The target is a YdhG-like domain-containing protein from the Terrabacteria group.

Target sequence: MAEAAGVVNRDGRTHDSEFRDAISTSPAEVQELAIAVRALVYDVYPDTVEVVWPKQRSIGWGVGPKKFTEQFAYLMTFKKHATLGFYNGGELPDPAGLLPEAGGTQVSGTLSMRSLKVTRHEDLDRPELRELIDAAVRHQTTLVNE

Starting minibinder sequence: SEEEEIKEALYKEVYRAVTRAKKEHGGKVTKDEKEEITYEVQLKVENLLNKYSKRIKRLFGKKGAKEFVKRQKKEQFEYILELLSQ

The two are predicted to dock like this:
């Protein structure tokens, strides 16, 4: 049900009002972190398609709008952090170990969702995070073309 | 039955995901942590239901599939809450 109410934004580099509404109930410091994450995603992949679910206070980013087949990442905000999630995180190269193991098995990619907590702007300055986002985009592009 | 297999897979995934998340927080979770765990586990449930979508449509038809998915999301949400209350 909630997916049908998502707002698709194909011009996210110049339009962010739905994104801002979705994070607006979180503390200002967390909102700034979420804005910085979004900027990093668009810097890595300018053609990112954004879907916003305001009632769920969640955002999806993809090579297209479809949640489980085209999106490579999602974002939520909480009182002390933003969570940056990767739908196929367990299948991504992660040599710096940015994605803690979440108990998914290597036998099934369908249970390979991983996430990381962003608590400080320093977390976003790591080149390994940009590399991880880039890997997620390439991985998702490959899956879409299969 | 295929229906029972789908339900069992959902319950097992929820149990595993919530139990692991609680352990990662030291076994005791705050209200904010419960909210985060609930959202992420609900997302895993949605992913599994999506993976089973063709089977669910075959079992129940288009309209019946929507009802099954809605019911499963509700049942699994209640199970998440039950596990988090322990």
């Amino acid at each position: 049900m909630a997916e049908a109410a998502g707002v698709v934004n194909r011009d996210g580099r110049t339009h962010d009002s739905e994104f801002r509404d979705a994070i607006s109930t979180s503390p200002a410091e967390v909102q700034e972190l979420a804005i910085a994450v979004r900027a990093l995603v668009y810097d890595v992949y300018p053609d990112t398609v954004e879907v916003v679910w305001p009632k769920q206070r969640s955002i999806g980013w993809g090579v297209g709008p479809k949640k489980f087949t085209e999106q490579f990442a999602y974002l939520m905000t909480f009182k002390k952090h933003a969570t940056l999630g990767f739908y196929n995180g367990g299948e991504l190269p992660d040599p710096a170990g940015l994605l803690p193991e979440a108990g998914g098995t290597q036998v099934s990619g369908t249970l390979s969702m991983r996430s990381l907590k962003v608590t400080r702007h320093e977390d976003l300055d790591r080149p390994e995070l940009r590399e991880l986002i880039d890997a997620a985009v390439r991985h998702q592009t490959t899956l879409v073309n299969e | 039955s295929e229906e029972e297999e789908i339900k069992e897979a959902l319950y097992k995934e929820v149990y595993r995901a919530v139990t692991r998340a609680k352990k990662e927080h030291g076994g005791k979770v705050t209200k904010d942590e419960k909210e985060e765990i609930t959202y992420e586990v609900q997302l895993k449930v949605e992913n599994l239901l999506n993976k089973y979508s063709k089977r669910i449509k075959r079992l129940f038809g288009k309209k019946g599939a929507k009802e099954f998915v809605k019911r499963q999301k509700k049942e699994q949400f209640e199970y998440i809450l039950e596990l988090l209350s322990q």

All structures here, and all verdicts on whether a mutation helps, hurts or leaves binding alone, are computed rather than measured.

## Design 1

Q: Binder Glu36, in helix 2, rests against target Phe78 and hydrogen-bonds to target His81 and Thr83. Is the Glu36 to Thr variant predicted to bind more tightly than the starting sequence?

A: No, predicted binding is essentially unchanged, and the start remains the parent sequence. Thr36 only grazes target Phe78 and Thr83. The binder repositions, and new contacts, such as its Arg16 with target Val107, may offset the lost hydrogen bonds.

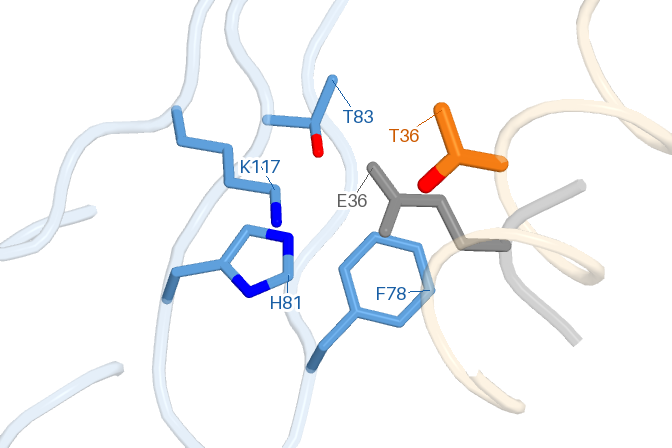
Binder Glu36 to Thr near target Phe78, His81 and Thr83, with the old side chain gray, the new one orange and target residues blue. Each close-up shows one of several predicted models, with close polar atoms joined by dashes; the discussion ignores those that don't recur across predictions.

## Design 2

Q: Binder Glu35 forms a salt bridge with target Arg57, Glu36 bonds to target His81 and Thr83, and Tyr39 meets target Ser58, Tyr74 and Met76. Do Glu35 to Trp, Glu36 to Gln and Tyr39 to Thr together improve or worsen predicted binding?

A: They worsen it, and the parent sequence stays. The binder shifts, with Trp35 against target Lys55, Gln36 against Phe78, and Thr39 against Gln56 and Met76. Losing so much polar pairing at once may be the cost, but no single mutation can be blamed.

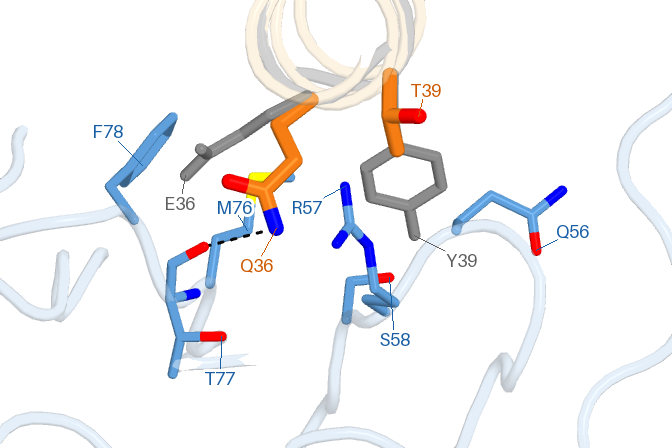
Binder Glu36 to Gln and Tyr39 to Thr near target Gln56, Met76 and Phe78, with the old binder overlaid on the new pose.

## Design 3

Q: Binder Glu46, further along helix 2, pairs with target Lys67, touches Phe68 and lies near the like-charged Glu3. What verdict would you expect for Glu46 to Tyr?

A: Unfavourable; predicted binding goes down, and the mutation is dropped. Tyr46 keeps only the contact with target Phe68. The lost salt bridge apparently outweighs any relief from charge repulsion.

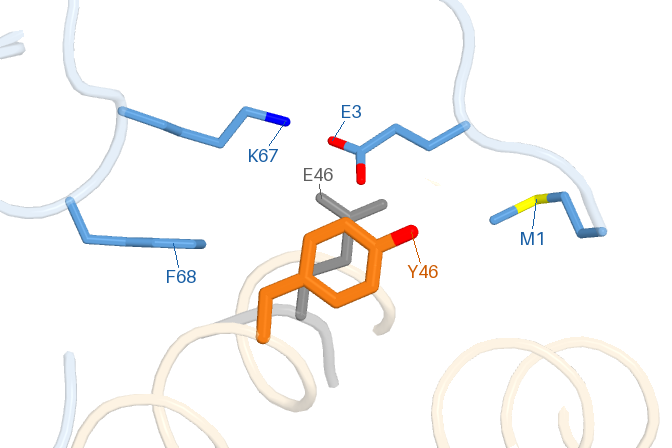
Binder Glu46 to Tyr beside target Glu3, Lys67 and Phe68.

## Design 4

Q: Could Glu35 to Lys, reversing the binder charge that pairs with target Arg57, boost predicted binding?

A: No, it likely stays level, so the parent sequence is kept. Lys35 merely brushes target Phe78. Binder Asp32 gains contact with that ring and a hydrogen bond to the target's Lys79 backbone, perhaps compensating for the salt bridge.

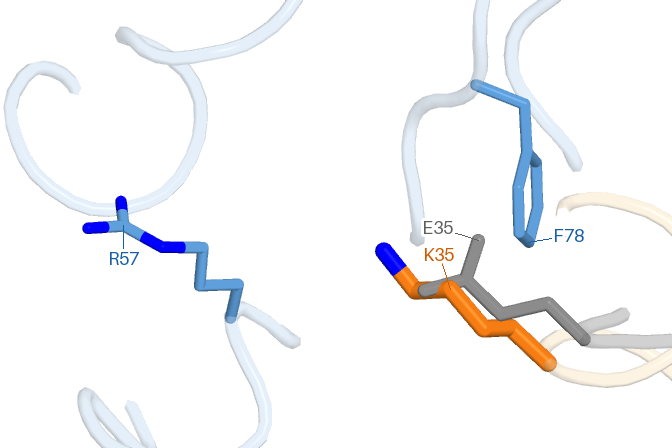
Binder Glu35 to Lys with target Arg57 and Phe78.

## Design 5

Q: Binder His25, in helix 1, grazes target Lys117. Leu43 nestles among target Lys67, Phe68, Tyr74, Tyr87 and Met113, and Asn47 touches Phe68. Do His25 to Gln, Leu43 to Asp and Asn47 to Gln reduce the predicted hold on the target?

A: Yes, the predicted hold is greatly reduced, and all are discarded. The binder can no longer be placed reliably. Burying a charged aspartate in a largely aromatic pocket is the likeliest cause, although that mutation is not tested alone.

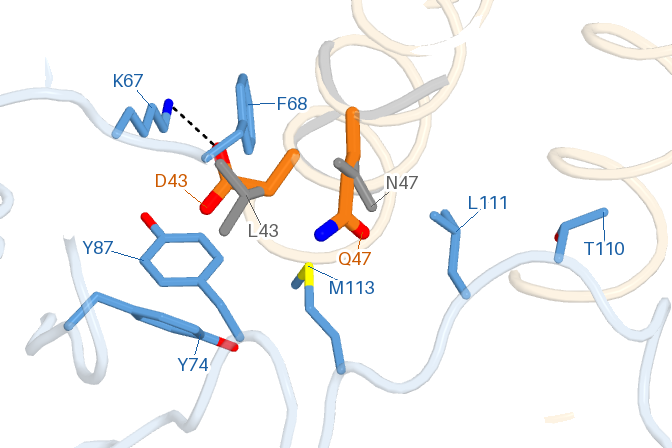
Binder Leu43 to Asp and Asn47 to Gln near target Phe68, Tyr74, Tyr87 and Met113.

## Design 6

Q: Binder Asp32 pairs with target Lys79, Glu36 bonds to target His81 and Thr83, and Glu40 bonds to target Ser115. Is a variant with Asp32 to Ser, Glu36 to Ser and Glu40 to Ala predicted to bind more tightly than the parent sequence?

A: No; predicted binding is far weaker, and the parent sequence stands. No trustworthy arrangement of the complex emerges. Glu36 alone proved replaceable, so the damage may come from stripping this whole acidic stretch of helix 2.

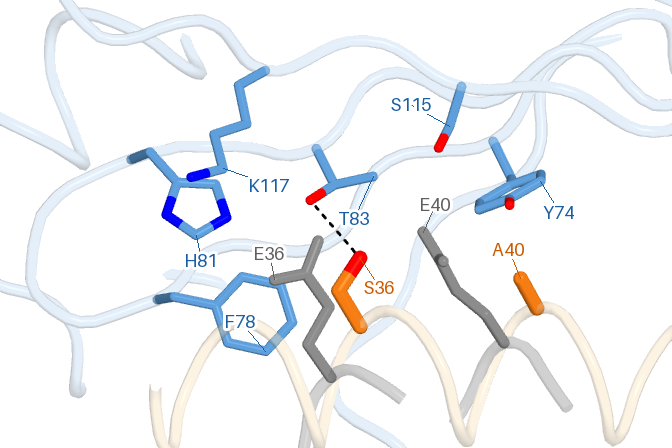
Binder Glu36 to Ser and Glu40 to Ala near target His81, Thr83 and Ser115.

## Design 7

Q: Binder Glu40 hydrogen-bonds to target Ser115. Can you tell whether Glu40 to Met alone improves or worsens predicted binding?

A: Neither; it looks neutral and is not adopted. Met40 finds no lasting partner on the target, which suggests that the hydrogen bond contributes little by itself.

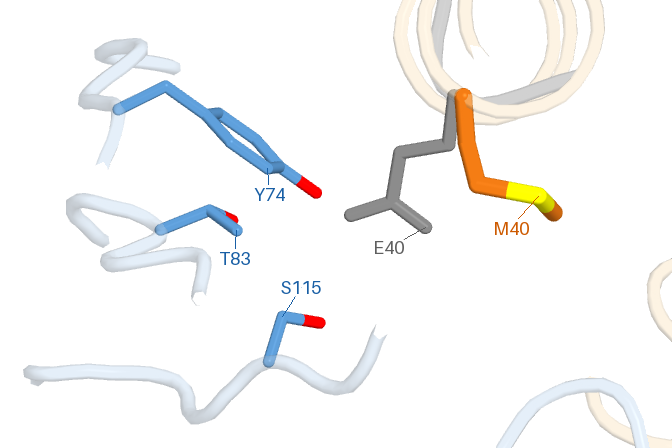
Binder Glu40 to Met with target Tyr74, Thr83 and Ser115.

## Design 8

Q: Binder Glu35 still pairs with target Arg57. What verdict would you expect for Glu35 to Arg?

A: Favourable; predicted binding goes up, and this becomes the parent sequence. Arg35 hydrogen-bonds to the backbone of target Gln56, Arg57 and Thr77 and lies against Met76 and Phe78. Lysine was neutral here, so positive charge seems insufficient. Arginine's flat guanidinium group can donate hydrogen bonds in several directions, which probably suits these backbone carbonyls.

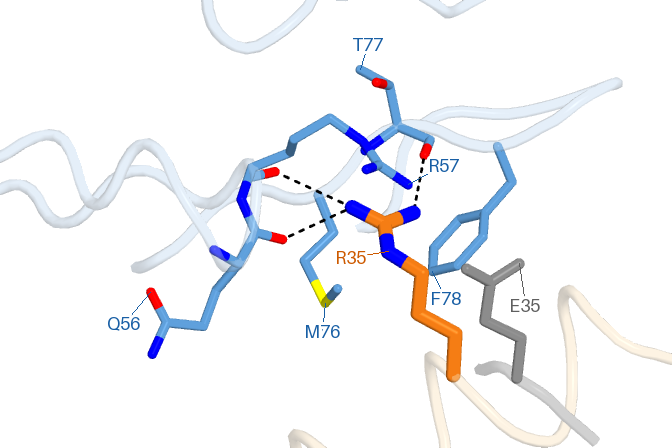
Binder Glu35 to Arg among target Gln56, Arg57, Met76, Thr77 and Phe78.

## Design 9

Q: In the parent sequence, binder Glu13 of helix 1 only skims target Val107. Could Glu13 to Leu boost predicted binding?

A: No, it likely stays level, and the mutation is set aside. Leu13 touches target Thr110, but an isolated contact at the rim probably buries too little surface to matter.

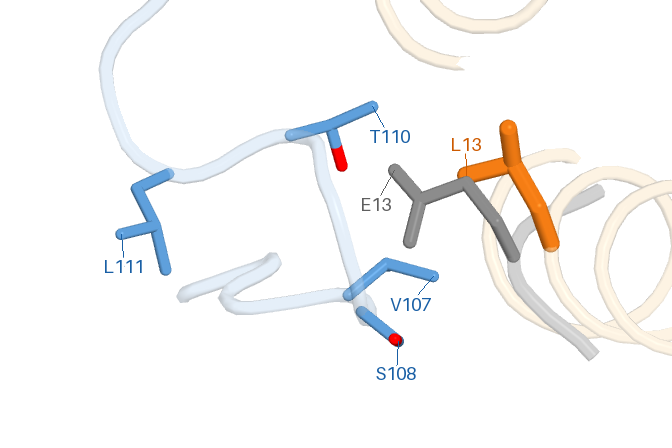
Binder Glu13 to Leu near target Val107, Thr110 and Leu111.

## Design 10

Q: Binder Glu13 skims target Val107, Ala17 has no persistent target contact, and Lys44 brushes target Leu111 and Met113. Do Glu13 to Leu, Ala17 to Leu and Lys44 to Trp together reduce the predicted hold?

A: No, the predicted hold becomes firmer, and all three join the parent sequence. Leu13 meets target Gly104 and Val107, Leu17 covers Gly103 and Gly104, and Trp44 spans Ala102, Gly104, Leu111 and Met113. Glycines leave the target's helix exposed, so bulky nonpolar groups can plausibly close around it. Leu13 alone was neutral, suggesting that the gain needs one or both of its companions. Meanwhile, of its backbone bonds, binder Arg35 keeps only that to target Thr77.

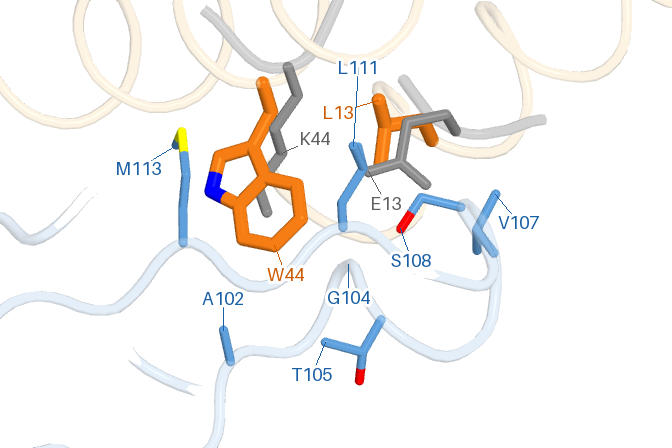
Binder Lys44 to Trp and Glu13 to Leu around target Gly104, Val107, Leu111 and Met113.

## Design 11

Q: Binder Arg35 now bonds to the target's Thr77 backbone and leans on Met76 and Phe78. Is the Arg35 to Glu reversion predicted to bind more tightly?

A: No; predicted binding is weaker, so Arg35 stays. Glu35 restores the salt bridge with target Arg57, but this seems worth less than arginine's backbone bonding and nonpolar contact.

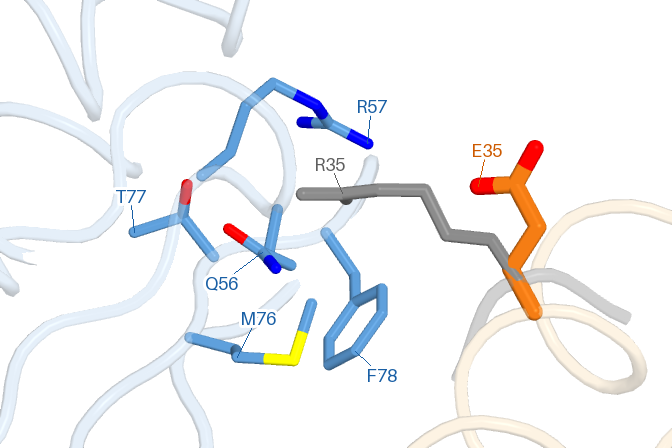
Binder Arg35 to Glu beside target Arg57, Met76, Thr77 and Phe78.

## Design 12

Q: Binder Tyr39 touches target Ser58, Tyr74 and Met76. Asn47 meets target Phe68, Leu111 and Met113, and Asn50 meets Phe68. Do Tyr39 to Leu, Asn47 to Ala and Asn50 to His improve or worsen predicted binding?

A: They improve it, and all are carried forward. Leu39 settles against target Gln56, Met76 and Phe78, while Ala47 and His50 keep their predecessors' partners. Binder Arg35 regains its bond to the target's Gln56 backbone. Leucine and alanine may suit these greasy surfaces better, and both favour helices, but the credit cannot be divided.

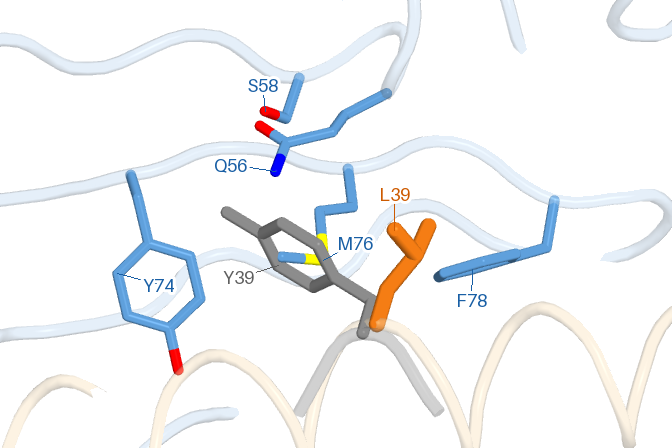
Binder Tyr39 to Leu among target Gln56, Ser58, Tyr74, Met76 and Phe78.

## Design 13

Q: Binder Arg16 touches target Val107, Leu17 covers target Gly103 and Gly104, and Glu36 engages target Phe78, His81 and Lys117. What verdict would you expect for Arg16 to Gln, Leu17 to Ile and Glu36 to Pro?

A: Unfavourable; predicted binding goes down, and none is kept. Gln16 only grazes the target's helix, Ile17 loses steady contact, and Pro36 retains just target Phe78. Proline may also distort helix 2, where binder Asp32 loses its partners. Any of these changes could contribute.

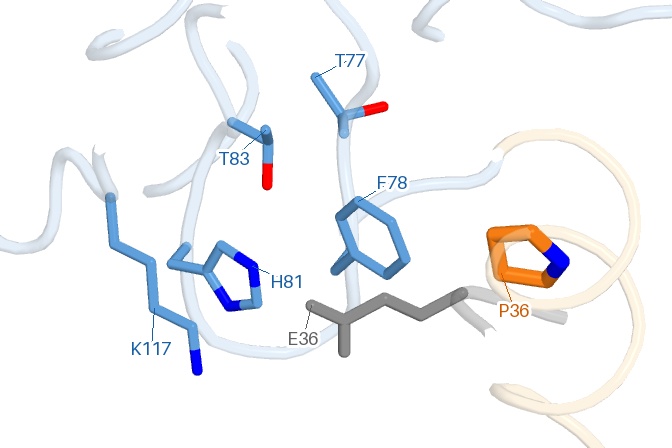
Binder Glu36 to Pro near target Phe78, His81 and Lys117.

## Design 14

Q: Binder Arg35 bonds to the backbone of target Gln56 and Thr77 and rests on Phe78. Could Arg35 to Gln boost predicted binding?

A: No, it likely reduces binding, and arginine is retained. Gln35 hydrogen-bonds to target Arg57 instead, while binder Asp32 and Leu39 lose touch with target Phe78. Glutamine is probably too short to bridge the same backbone sites.

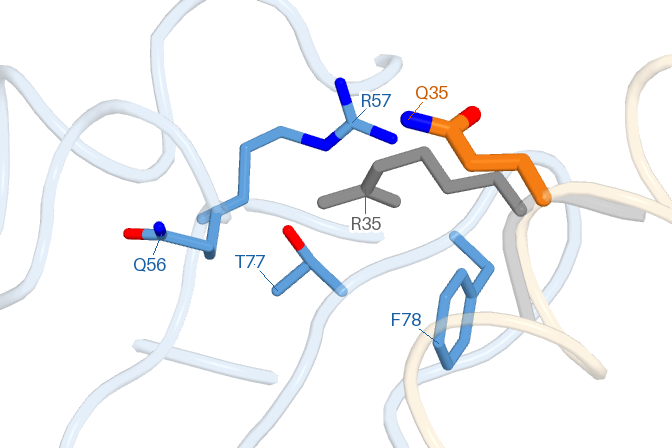
Binder Arg35 to Gln with target Gln56, Arg57, Thr77 and Phe78.

## Design 15

Q: Binder Lys51 bonds to the backbone of target Ser108 and lies along Leu111. Does Lys51 to Ala reduce the predicted hold?

A: No, the predicted hold is about the same, and the parent sequence keeps Lys51. Ala51 has only a glancing contact with target Leu111. A flexible lysine at the edge of the interface may gain little from a bond that water could also supply.

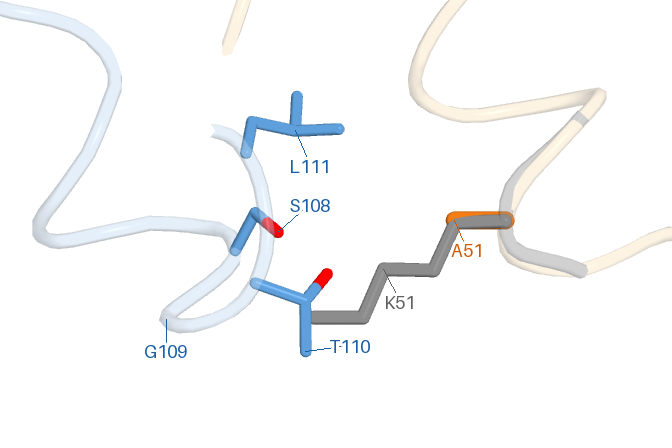
Binder Lys51 to Ala beside target Ser108 and Leu111.

## Design 16

Q: Binder Arg35 bonds to the backbone of target Gln56 and Thr77, Glu46 pairs with target Lys67, and Leu48 touches target Leu111. Is a variant with Arg35 to Ser, Glu46 to Asp and Leu48 to Ile predicted to bind more tightly?

A: No; predicted binding is far weaker, and the variant is rejected. Ser35 has no stable target contact. Asp46 loses the salt bridge yet remains near target Glu3, while Ile48 still touches Leu111. The shortened side chains at 35 and 46 are the likely causes, since replacing Arg35 or Glu46 alone also lowered predicted binding.

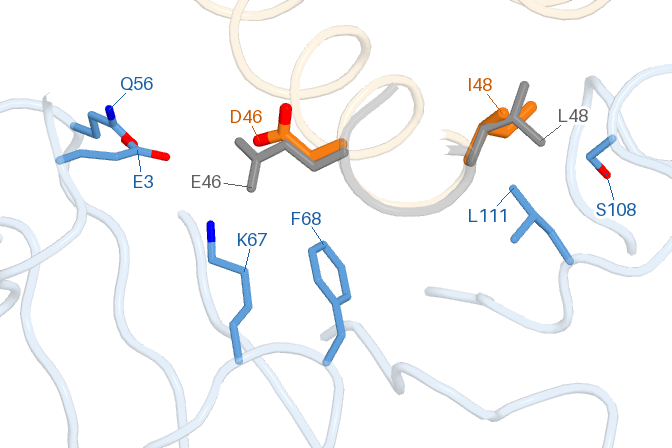
Binder Glu46 to Asp and Leu48 to Ile near target Glu3, Lys67, Phe68 and Leu111.

## What the predictions favor

Design 12 is the best overall, with a confidently modelled interface and predicted binding far better than at the start. It carries Leu13, Leu17, Arg35, Leu39, Trp44, Ala47 and His50.

Final sequence: SEEEEIKEALYKLVYRLVTRAKKEHGGKVTKDEKREITLEVQLWVEALLHKYSKRIKRLFGKKGAKEFVKRQKKEQFEYILELLSQ

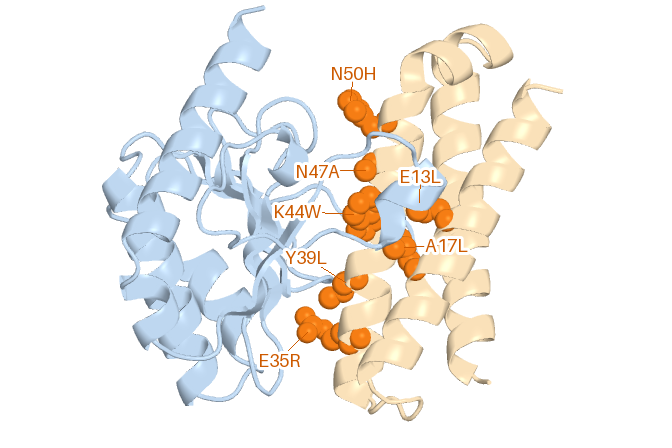
The whole final complex, with the target pale blue, the binder pale orange and side chains that differ from the start as orange spheres.

The predictions favor a nonpolar centre on binder helix 2: Leu43 in the pocket of target Phe68, Tyr74, Tyr87 and Met113, Leu39 against target Met76 and Phe78, and a small Ala47 beside target Phe68 and Leu111. They also favor bulky Trp44, Leu13 and Leu17 around the target's glycine-rich helix. These preferences come from grouped mutations.

The clearest individual preferences are polar. Binder position 35 does best with arginine, which reaches the backbone of target Gln56 and Thr77, and position 46 with glutamate, which reaches target Lys67. Binder positions 36, 40 and 51 each tolerate the single replacement tried.

The predictions argue against shortening Arg35, giving up the Glu46 salt bridge, or removing the binder's acids at 32, 36 and 40 together. Less certainly, they warn against a charge at position 43 or a proline within helix 2.